Biochemist: A tryptophan sits in a target loop, right after a glutamate, with the antibody gathered around it. The target is a CdiI immunity protein domain-containing protein from Oxalobacteraceae.

Target sequence: MNDLPEPIKSILRDYCHVEWFEINELADDVRSGNRKFDVVALKEQFESMISEENDITQLVNSLTFNEFVSMDEVRSWLREIYSVVFPK

Starting antibody Fv: VH: QVQLKESGPDLVQPSQTLSLTCTVSGFSLTNYAVHWVRQPPGKGLEWVGTLLIDGSTKYNSALKSRLSISRDTSKNQVFLKLSSLETEDTAMYYCTRWDGNFLPINPKDYWGQGTSVTVSS VL: DIQMTQTTSSLSASLGDRVTFSCRASQDIRLFLNWYQQKPDGTVKLLIFYANRLLSGVPSRFSGSGSGTDYSLTIANLEQEDFATYFCQQYGRGPYTFGSGTKLEIK

The predicted pose of the binder on its target:
Amino acid sequence: MNDLPEPIKSILRDYCHVEWFEINELADDVRSGNRKFDVVALKEQFESMISEENDITQLVNSLTFNEFVSMDEVRSWLREIYSVVFPK
Amino acid sequence: QVQLKESGPDLVQPSQTLSLTCTVSGFSLTNYAVHWVRQPPGKGLEWVGTLLIDGSTKYNSALKSRLSISRDTSKNQVFLKLSSLETEDTAMYYCTRWDGNFLPINPKDYWGQGTSVTVSS
Amino acid sequence: DIQMTQTTSSLSASLGDRVTFSCRASQDIRLFLNWYQQKPDGTVKLLIFYANRLLSGVPSRFSGSGSGTDYSLTIANLEQEDFATYFCQQYGRGPYTFGSGTKLEIK
Repeated sequence: MNDLPEPIKSILRDYCHVEWFEINELADDVRSGNRKFDVVALKEQFESMISEENDITQLVNSLTFNEFVSMDEVRSWLREIYSVVFPK
Repeated sequence: QVQLKESGPDLVQPSQTLSLTCTVSGFSLTNYAVHWVRQPPGKGLEWVGTLLIDGSTKYNSALKSRLSISRDTSKNQVFLKLSSLETEDTAMYYCTRWDGNFLPINPKDYWGQGTSVTVSS
Repeated sequence: DIQMTQTTSSLSASLGDRVTFSCRASQDIRLFLNWYQQKPDGTVKLLIFYANRLLSGVPSRFSGSGSGTDYSLTIANLEQEDFATYFCQQYGRGPYTFGSGTKLEIK
């Protein structure tokens, strides 16, 4: 995995960066249906990353400035974000 | 070996401008935000403002009219200026970096030792 | 801005006691809450993030709980080093605001 598709690449960089984590703003944007990004595509891309078999740890670190050491950590983190942004 | 160290005057007079410097090492200011937090004697912590990685700032609304935060990335320094000082601005001032503390498995935060500022005649 | 309220300014307790600190947000912060310890010398350390997750190296006698607007920090089996001031901080929406703190004093 050499790069991530949009919108999830920009979402990880802009909402999930360690400097100013704005996941509740993202959740609001998803629920309001505002037109900043394709919500359906984003949800599917989160689901795809959570099930990703390849090691994308360093790619995620480069976008978010996190220091994850394994894909297990990345997946756990992504599941937490997913549960906040896309509740049942 | 991330470190932050605050420096500046320990005694200033009302109506003057406070100038503090946070000198950082072990990271680049273009990669991590730096926050200023203060604590008046016997009271709680108060967020003062944040310098973001793009050089933009966010300020505590109560202080915004008197507050300026800036940086010199080549010298690894973040600056705080607080004008029109009042005795209520007497506090310990900290600079901090809040790292991965939002949903990582092992977040870290880094605090300077703090610098004491007294605003008195 | 989200206001964080810690209504109790101080608590008195003895070694071995169990104490609980309360923190309330002015709006739902969805578990985005930190607990900090400040020692008498002024040193500030993160203890708990995301309401209930212990930072690596923090003793298991510390725990966090709560949801929505109401959160708690509990220390079981108090030790000498635990007598300090405890602050909550929300990070659900910027600016990330602090409570006023609760000082834990030895009885």

Structural biologist: That is target Trp20, numbering each chain sequentially. All structures here are computed, as is every verdict on whether binding rises, falls or holds; nothing is measured.

Biochemist: The starting design is our reference. The first trial combines heavy-chain Ser56→Asp, Phe102→Ile and Ile105→Lys with light-chain Gly92→Ala. Ser56 has no steady partner; the others meet target Phe21, Glu73 and Asn24, respectively. How does binding fare?

Structural biologist: Predicted binding is impaired. No reliable pose emerges, so the cause is unclear.

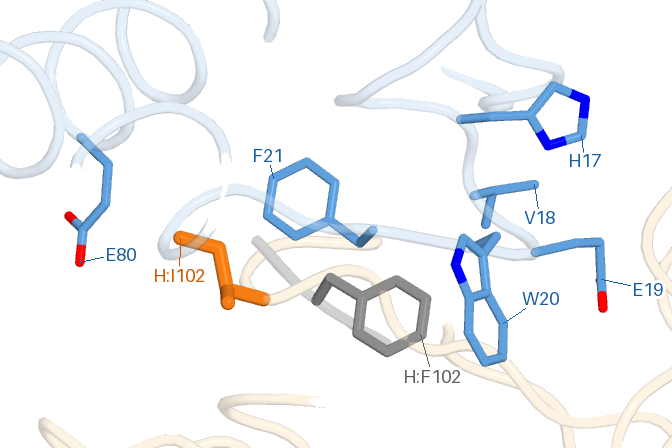
Heavy-chain Phe102→Ile near target Trp20 and Phe21, with the old side chain gray, the new orange and target residues blue. The close-ups each come from a single predicted structure, whose polar contacts are dashed; the description keeps to bonds found in a majority of the models.

Biochemist: Take heavy-chain Gly100→Val and Ile105→Asn, from CDR-H3 positions touching target Val18 and Glu73, plus light-chain Arg93→Asp, whose arginine pairs with target Asp28. Is the target held more firmly?

Structural biologist: No, less firmly in the prediction, with uncertain placement. An aspartate facing target Asp28 could turn attraction into repulsion.

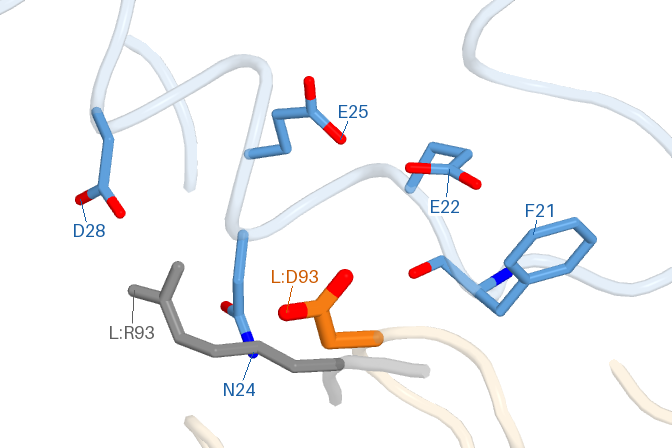
Light-chain Arg93→Asp near target Glu25 and Asp28.

Biochemist: Heavy-chain Thr50, Phe102 and Ile105 lie against target Trp20, Phe21 and Glu73. Do Thr50→Ile, Phe102→Leu and Ile105→Asn reduce affinity?

Structural biologist: Yes, predicted affinity falls. Without a dependable pose, no contact explains it.

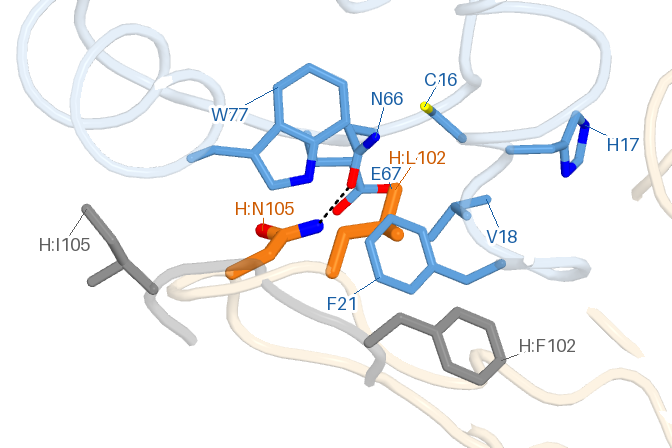
Heavy-chain Phe102→Leu and Ile105→Asn near target Phe21 and Trp77.

Biochemist: Characterise heavy-chain Asn31→Ile and Tyr32→Asn with light-chain Gly92→Ser and Arg93→Gly. The first pair touches target Phe65, the second target Asn24.

Structural biologist: Impaired binding is predicted, and the geometry is unresolved. Glycine offers no side chain to target Asp28, which may contribute.

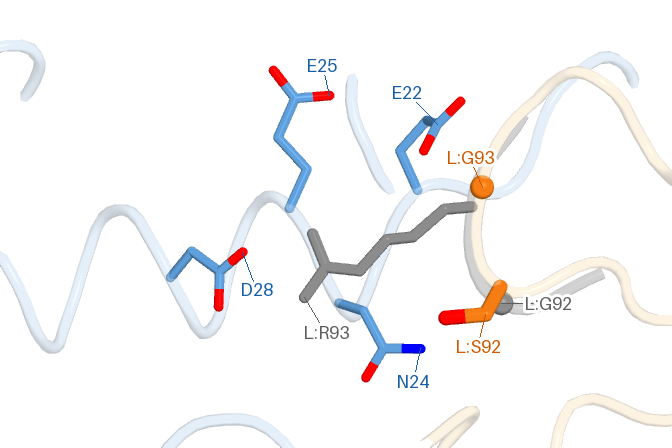
Light-chain Arg93→Gly and Gly92→Ser, overlaid on the reference pose, near target Asn24 and Asp28.

Biochemist: Light-chain Tyr96 rests on target Trp20 and hydrogen-bonds to Phe21's backbone; light-chain Ile29 grazes target Asn24. Do Tyr96→Phe and Ile29→Leu, with heavy-chain Ile105→Glu beside target Glu73, tighten the hold?

Structural biologist: No, the computed hold is looser, with no trustworthy pose. A hydroxyl disappears and two acids may meet, but neither effect is isolated.

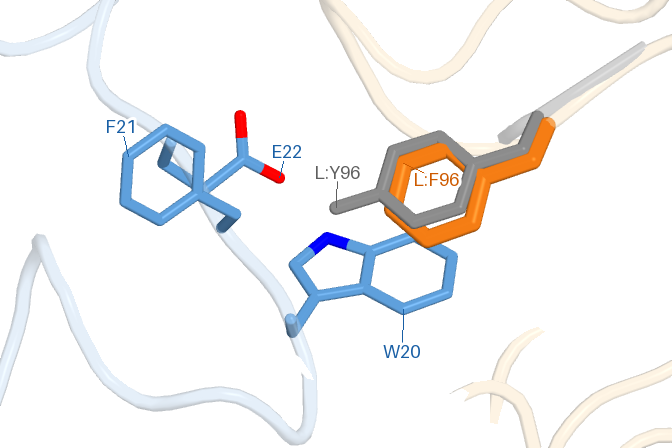
Light-chain Tyr96→Phe, overlaid on the reference pose, near target Trp20 and Phe21.

Biochemist: Do heavy-chain Thr50→Val and Pro104→Phe with light-chain Gly92→Tyr lower affinity? The originals contact target Trp20, Phe68 (lightly) and Asn24, respectively.

Structural biologist: No, predicted affinity stays about level, so the reference stands. Heavy-chain Phe104 reaches target Phe68, Ser76 and Trp77, but light-chain contacts with target Phe21 and Val84 fade, perhaps cancelling the gain.

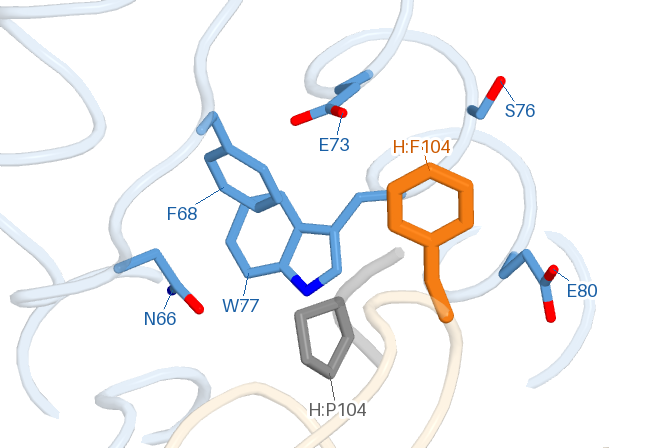
Heavy-chain Pro104→Phe near target Phe68, Ser76 and Trp77.

Biochemist: Consider heavy-chain Tyr32→Asn and Ile53→His with light-chain Arg93→Tyr. Tyr32 brushes target Phe65, Ile53 binds target Glu19 through its backbone, and Arg93 salt-bridges target Asp28. What results?

Structural biologist: Improved predicted binding; this becomes the reference. Heavy-chain His53 adds a hydrogen bond to target Glu19. Light-chain Tyr93 lies on target Asn24 and Glu25 and hydrogen-bonds to Asp28, whose salt bridge passes to light-chain Arg30. Polar rings plausibly suit these acids by both packing and donating hydrogen bonds, though credit is shared.

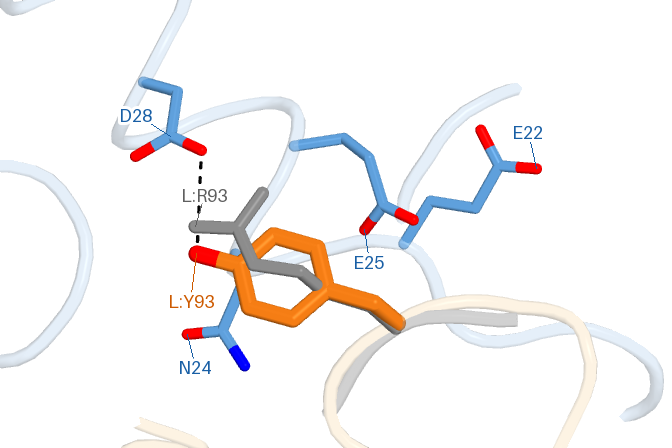
Light-chain Arg93→Tyr near target Asn24, Glu25 and Asp28.

Biochemist: Heavy-chain Gly100 now bonds backbone to backbone with target Val18. Light-chain Arg53 pairs with target Glu80, while Pro95 and Tyr96 touch target Trp20. Is binding firmer with heavy-chain Gly100→Asp and light-chain Arg53→Ile, Pro95→Leu and Tyr96→Phe?

Structural biologist: No, it is predicted to be far weaker, without a credible pose. Losing a salt bridge while adding an acid near target Glu19 may be costly.

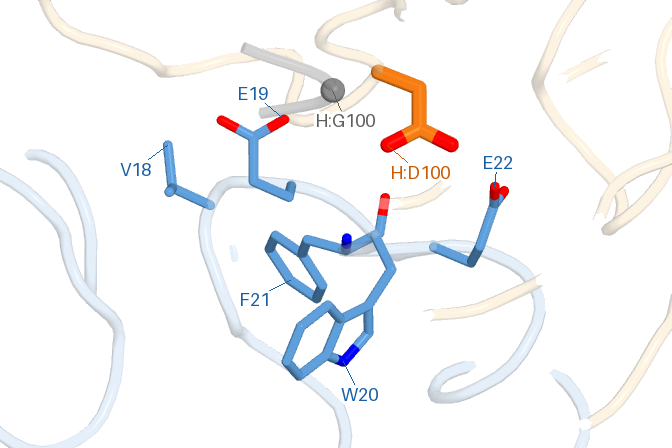
Heavy-chain Gly100→Asp near target Val18 and Glu19.

Biochemist: Do heavy-chain Ile105→Met and Lys108→Val with light-chain Arg30→Asn and Tyr96→Val reduce affinity? The originals engage target Glu73, Glu67, Asp28 and Trp20, respectively.

Structural biologist: No, computed affinity is about unchanged, and none is kept. Both valines lose their partners, but light-chain Asn30 hydrogen-bonds to target Asn24 and heavy-chain Lys58 pairs with target Glu22. Removing light-chain Arg30 may also relieve repulsion from target Arg31. Evidently light-chain Tyr96 is dispensable in this combination.

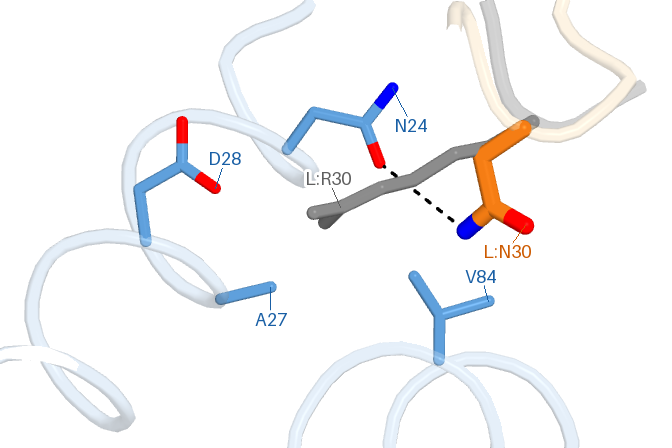
Light-chain Arg30→Asn near target Asn24 and Asp28.

Biochemist: Assess heavy-chain Asp99→Asn and Pro104→Asp, at positions touching target Val18 and Glu80, with light-chain Gly92→Lys and Gly94→Tyr, whose glycines meet target Asn24 and Trp20.

Structural biologist: Predicted binding is greatly impaired. With no settled pose, charge repulsion near target Glu80 and crowding in CDR-L3 remain guesses.

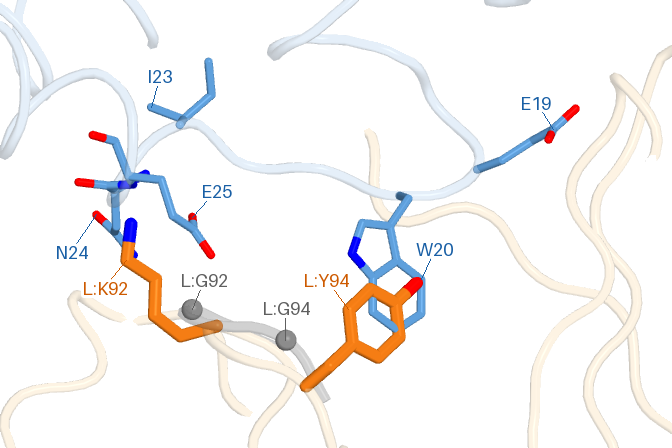
Light-chain Gly94→Tyr and Gly92→Lys, overlaid on the reference pose, near target Trp20 and Asn24.

Biochemist: Do heavy-chain Phe102→Ile and Pro104→Thr with light-chain Arg30→Asn and Gly94→Pro grip more firmly? Here Phe102 lacks a steady partner, Pro104 skims target Trp77, Arg30 pairs with target Asp28, and Gly94 skims target Trp20.

Structural biologist: No, about as firmly in the prediction, so the reference stays. Light-chain Asn30 again bonds to target Asn24 and Pro94 settles against target Trp20, possibly offsetting the lost salt bridge.

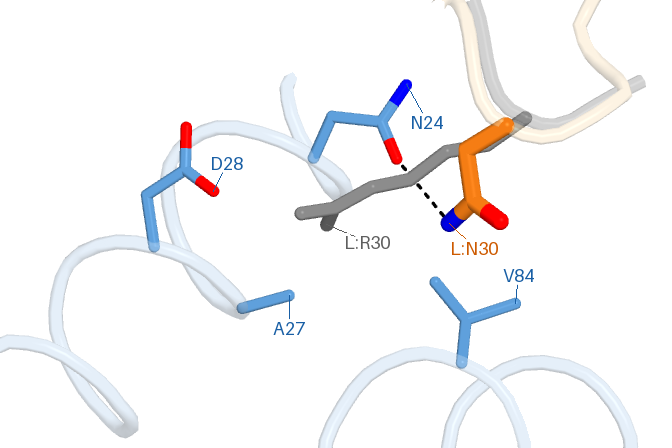
Light-chain Arg30→Asn beside target Asn24, Ala27 and Asp28.

Biochemist: Do heavy-chain Gly100→Phe, Asn101→Gly and Pro107→Leu with light-chain Arg30→Asn reduce affinity? Gly100 bonds to target Val18, Asn101 to target Asn66 and Trp77, Pro107 has no steady contact, and Arg30 pairs with target Asp28.

Structural biologist: No, they raise predicted affinity greatly, and all pass into the new reference. Heavy-chain Phe100 keeps the backbone bond and covers target Glu19 and Phe21, while Phe102 gains target Ile23. Light-chain Asn30 and Ile29 both bond to target Asn24. Heavy-chain Gly101 surrenders its predecessor's hydrogen bonds but may make room for its aromatic neighbours. No substitution alone earns the credit.

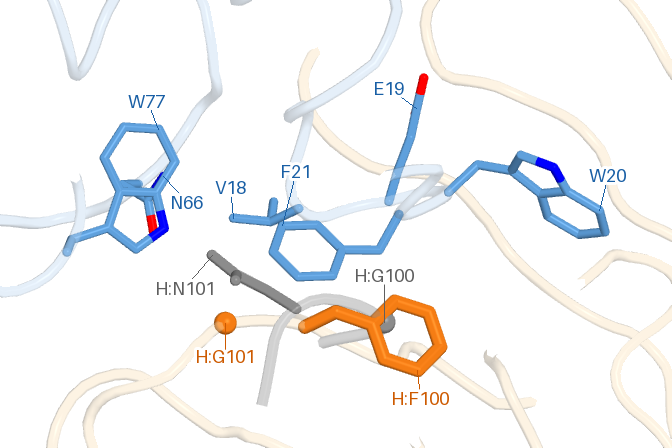
Heavy-chain Gly100→Phe and Asn101→Gly near target Val18, Glu19 and Phe21.

Biochemist: Characterise heavy-chain Ala33→Lys and Phe100→Tyr, both at positions against target Glu19, with light-chain Phe32→Tyr and Arg53→Tyr, whose originals contact target Ile23 and Glu80.

Structural biologist: Binding is predicted to suffer greatly, and no convincing pose appears. Larger side chains may crowd snug positions, and tyrosine cannot salt-bridge target Glu80.

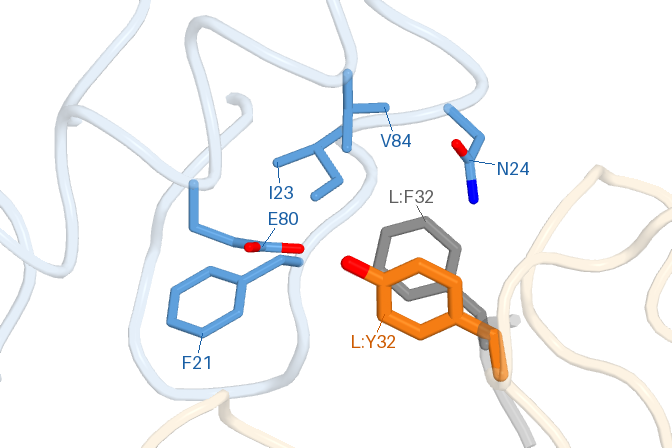
Light-chain Phe32→Tyr near target Phe21, Ile23 and Asn24.

Biochemist: Is the hold firmer with heavy-chain Asn31→Met, Phe100→Leu and Gly101→Leu plus light-chain Gly92→Ser? Asn31 touches target Phe65, the next two target Phe21, and Gly92 grazes target Asn24.

Structural biologist: No, the modelled hold is much weaker. Heavy-chain Leu100 misses target Glu19, Leu101 presses on target Val18, and Phe102 loses target Ile23. Light-chain Ser92 bonds to target Asn24, but Ile29 and Asn30 let go. Reshaping CDR-H3 may shift both chains.

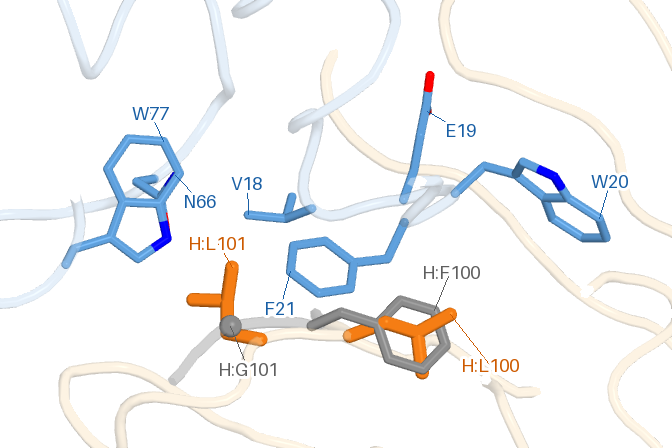
Heavy-chain Phe100→Leu and Gly101→Leu near target Val18 and Phe21.

Biochemist: Do heavy-chain Ala33→Gly, Leu103→Asn and Ile105→Lys with light-chain Tyr96→Trp lower affinity? Ala33 contacts target Glu19, the next two target Glu73, and Tyr96 target Trp20 and Phe21.

Structural biologist: Yes, computed affinity drops. Heavy-chain Lys105 salt-bridges target Glu73, but Gly33 and Asn103 lose packing, and light-chain Trp96 lacks the bond to target Phe21. The new charge pair apparently cannot compensate.

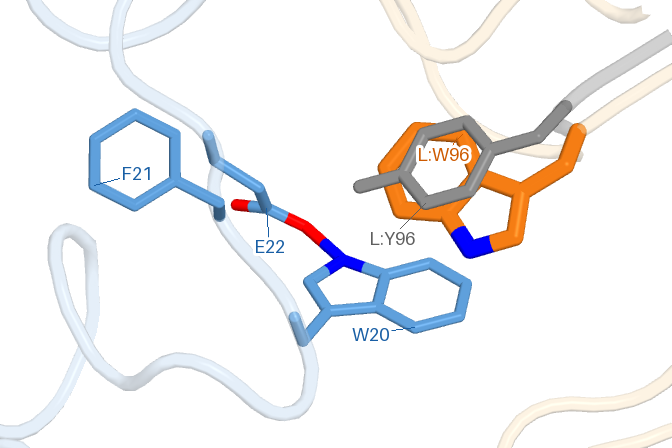
Light-chain Tyr96→Trp near target Trp20 and Phe21.

Biochemist: Heavy-chain His35 and Asn106 rest on target Trp20 and Phe68; light-chain Tyr50 and Gly92 brush target Val84 and Asn24. What follows His35→Gln, Asn106→Gln, Tyr50→Thr and Gly92→Asn?

Structural biologist: Severely impaired predicted binding, with placement in doubt. Disturbing the pocket around target Trp20 is one possible cause.

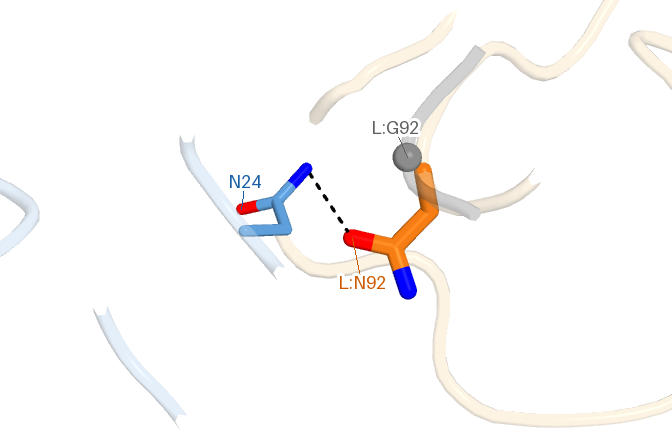
Light-chain Gly92→Asn near target Asn24.

Biochemist: Do heavy-chain Asn31→Lys, Asp99→Leu and Phe102→Ile strengthen binding? Asn31 touches target Phe65, Asp99 target Val18, and Phe102 now spans target Phe21, Ile23, Glu80 and Ile81.

Structural biologist: No, predicted binding is far weaker. Heavy-chain Leu99 hardly reaches target Val18, and Ile102 trades target Ile23 for Trp77. The ring at 102, replaceable when it lacked partners, may matter once engaged.

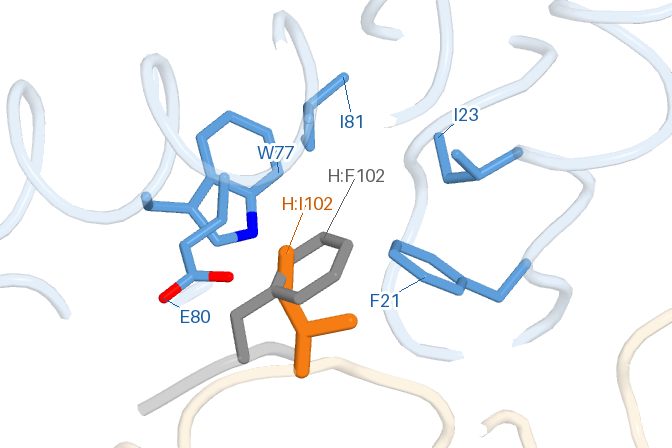
Heavy-chain Phe102→Ile near target Phe21, Ile23 and Trp77.

Biochemist: Do heavy-chain Asp99→Glu, Phe100→Tyr and Phe102→Ile with light-chain Gly92→Ala reduce affinity? Asp99 meets target Val18, both phenylalanines target Phe21, and Gly92 target Asn24.

Structural biologist: Yes, the prediction is weaker. Heavy-chain Tyr100 reaches target Trp20, but His35 loses it, and Ile102 misses target Ile23. Light-chain Ala92 bonds to target Asn24 while Ile29 and Asn30 release it. Conservative substitutions together seem enough to unsettle the fit.

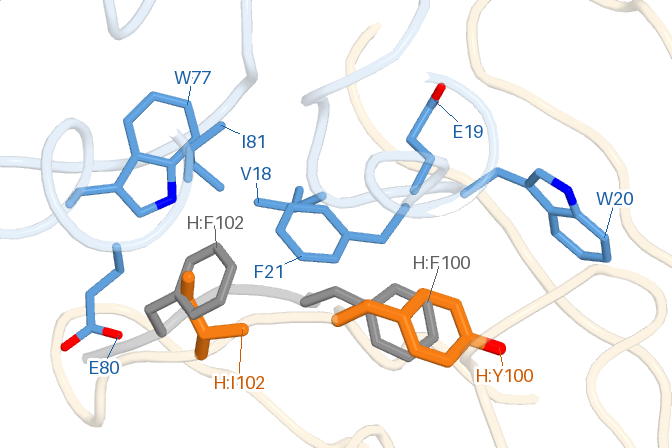
Heavy-chain Phe102→Ile and Phe100→Tyr near target Trp20, Phe21 and Ile81.

Biochemist: Which design comes out best, and what does this target want?

Structural biologist: The twelfth trial's design, carrying heavy-chain Tyr32→Asn, Ile53→His, Gly100→Phe, Asn101→Gly and Pro107→Leu with light-chain Arg30→Asn and Arg93→Tyr. It is predicted to bind far better than the start, with moderate confidence in its interface.

Final sequence: VH: QVQLKESGPDLVQPSQTLSLTCTVSGFSLTNNAVHWVRQPPGKGLEWVGTLLHDGSTKYNSALKSRLSISRDTSKNQVFLKLSSLETEDTAMYYCTRWDFGFLPINLKDYWGQGTSVTVSS VL: DIQMTQTTSSLSASLGDRVTFSCRASQDINLFLNWYQQKPDGTVKLLIFYANRLLSGVPSRFSGSGSGTDYSLTIANLEQEDFATYFCQQYGYGPYTFGSGTKLEIK

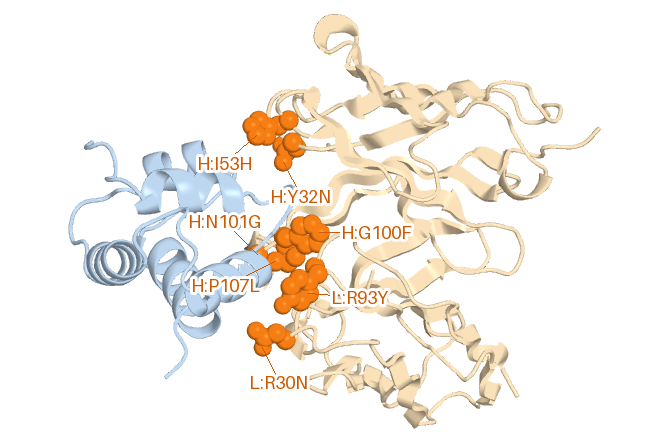
The whole final complex, with the target pale blue, the binder pale orange and substituted side chains as orange spheres.

Structural biologist: The predictions favor enclosing target Trp20 with heavy-chain His35, Thr50, Leu52 and Lys58 and light-chain Tyr96. They favor nonpolar rings over target Phe21 and Ile23, supplied by heavy-chain Phe100 and Phe102 and light-chain Phe32, with glycine at heavy-chain 101.

Around that core they favor hydrogen-bonding side chains: heavy-chain His53 for target Glu19, light-chain Asn30 for target Asn24, and light-chain Tyr93 for target Asp28. Light-chain Arg53 and heavy-chain Lys108 supply positive partners for target Glu80 and Glu67.

They disfavor new acids against this acidic surface, extra lysines as a shortcut, and shrinking the engaged CDR-H3 rings, though each warning rests on substitutions made in combination.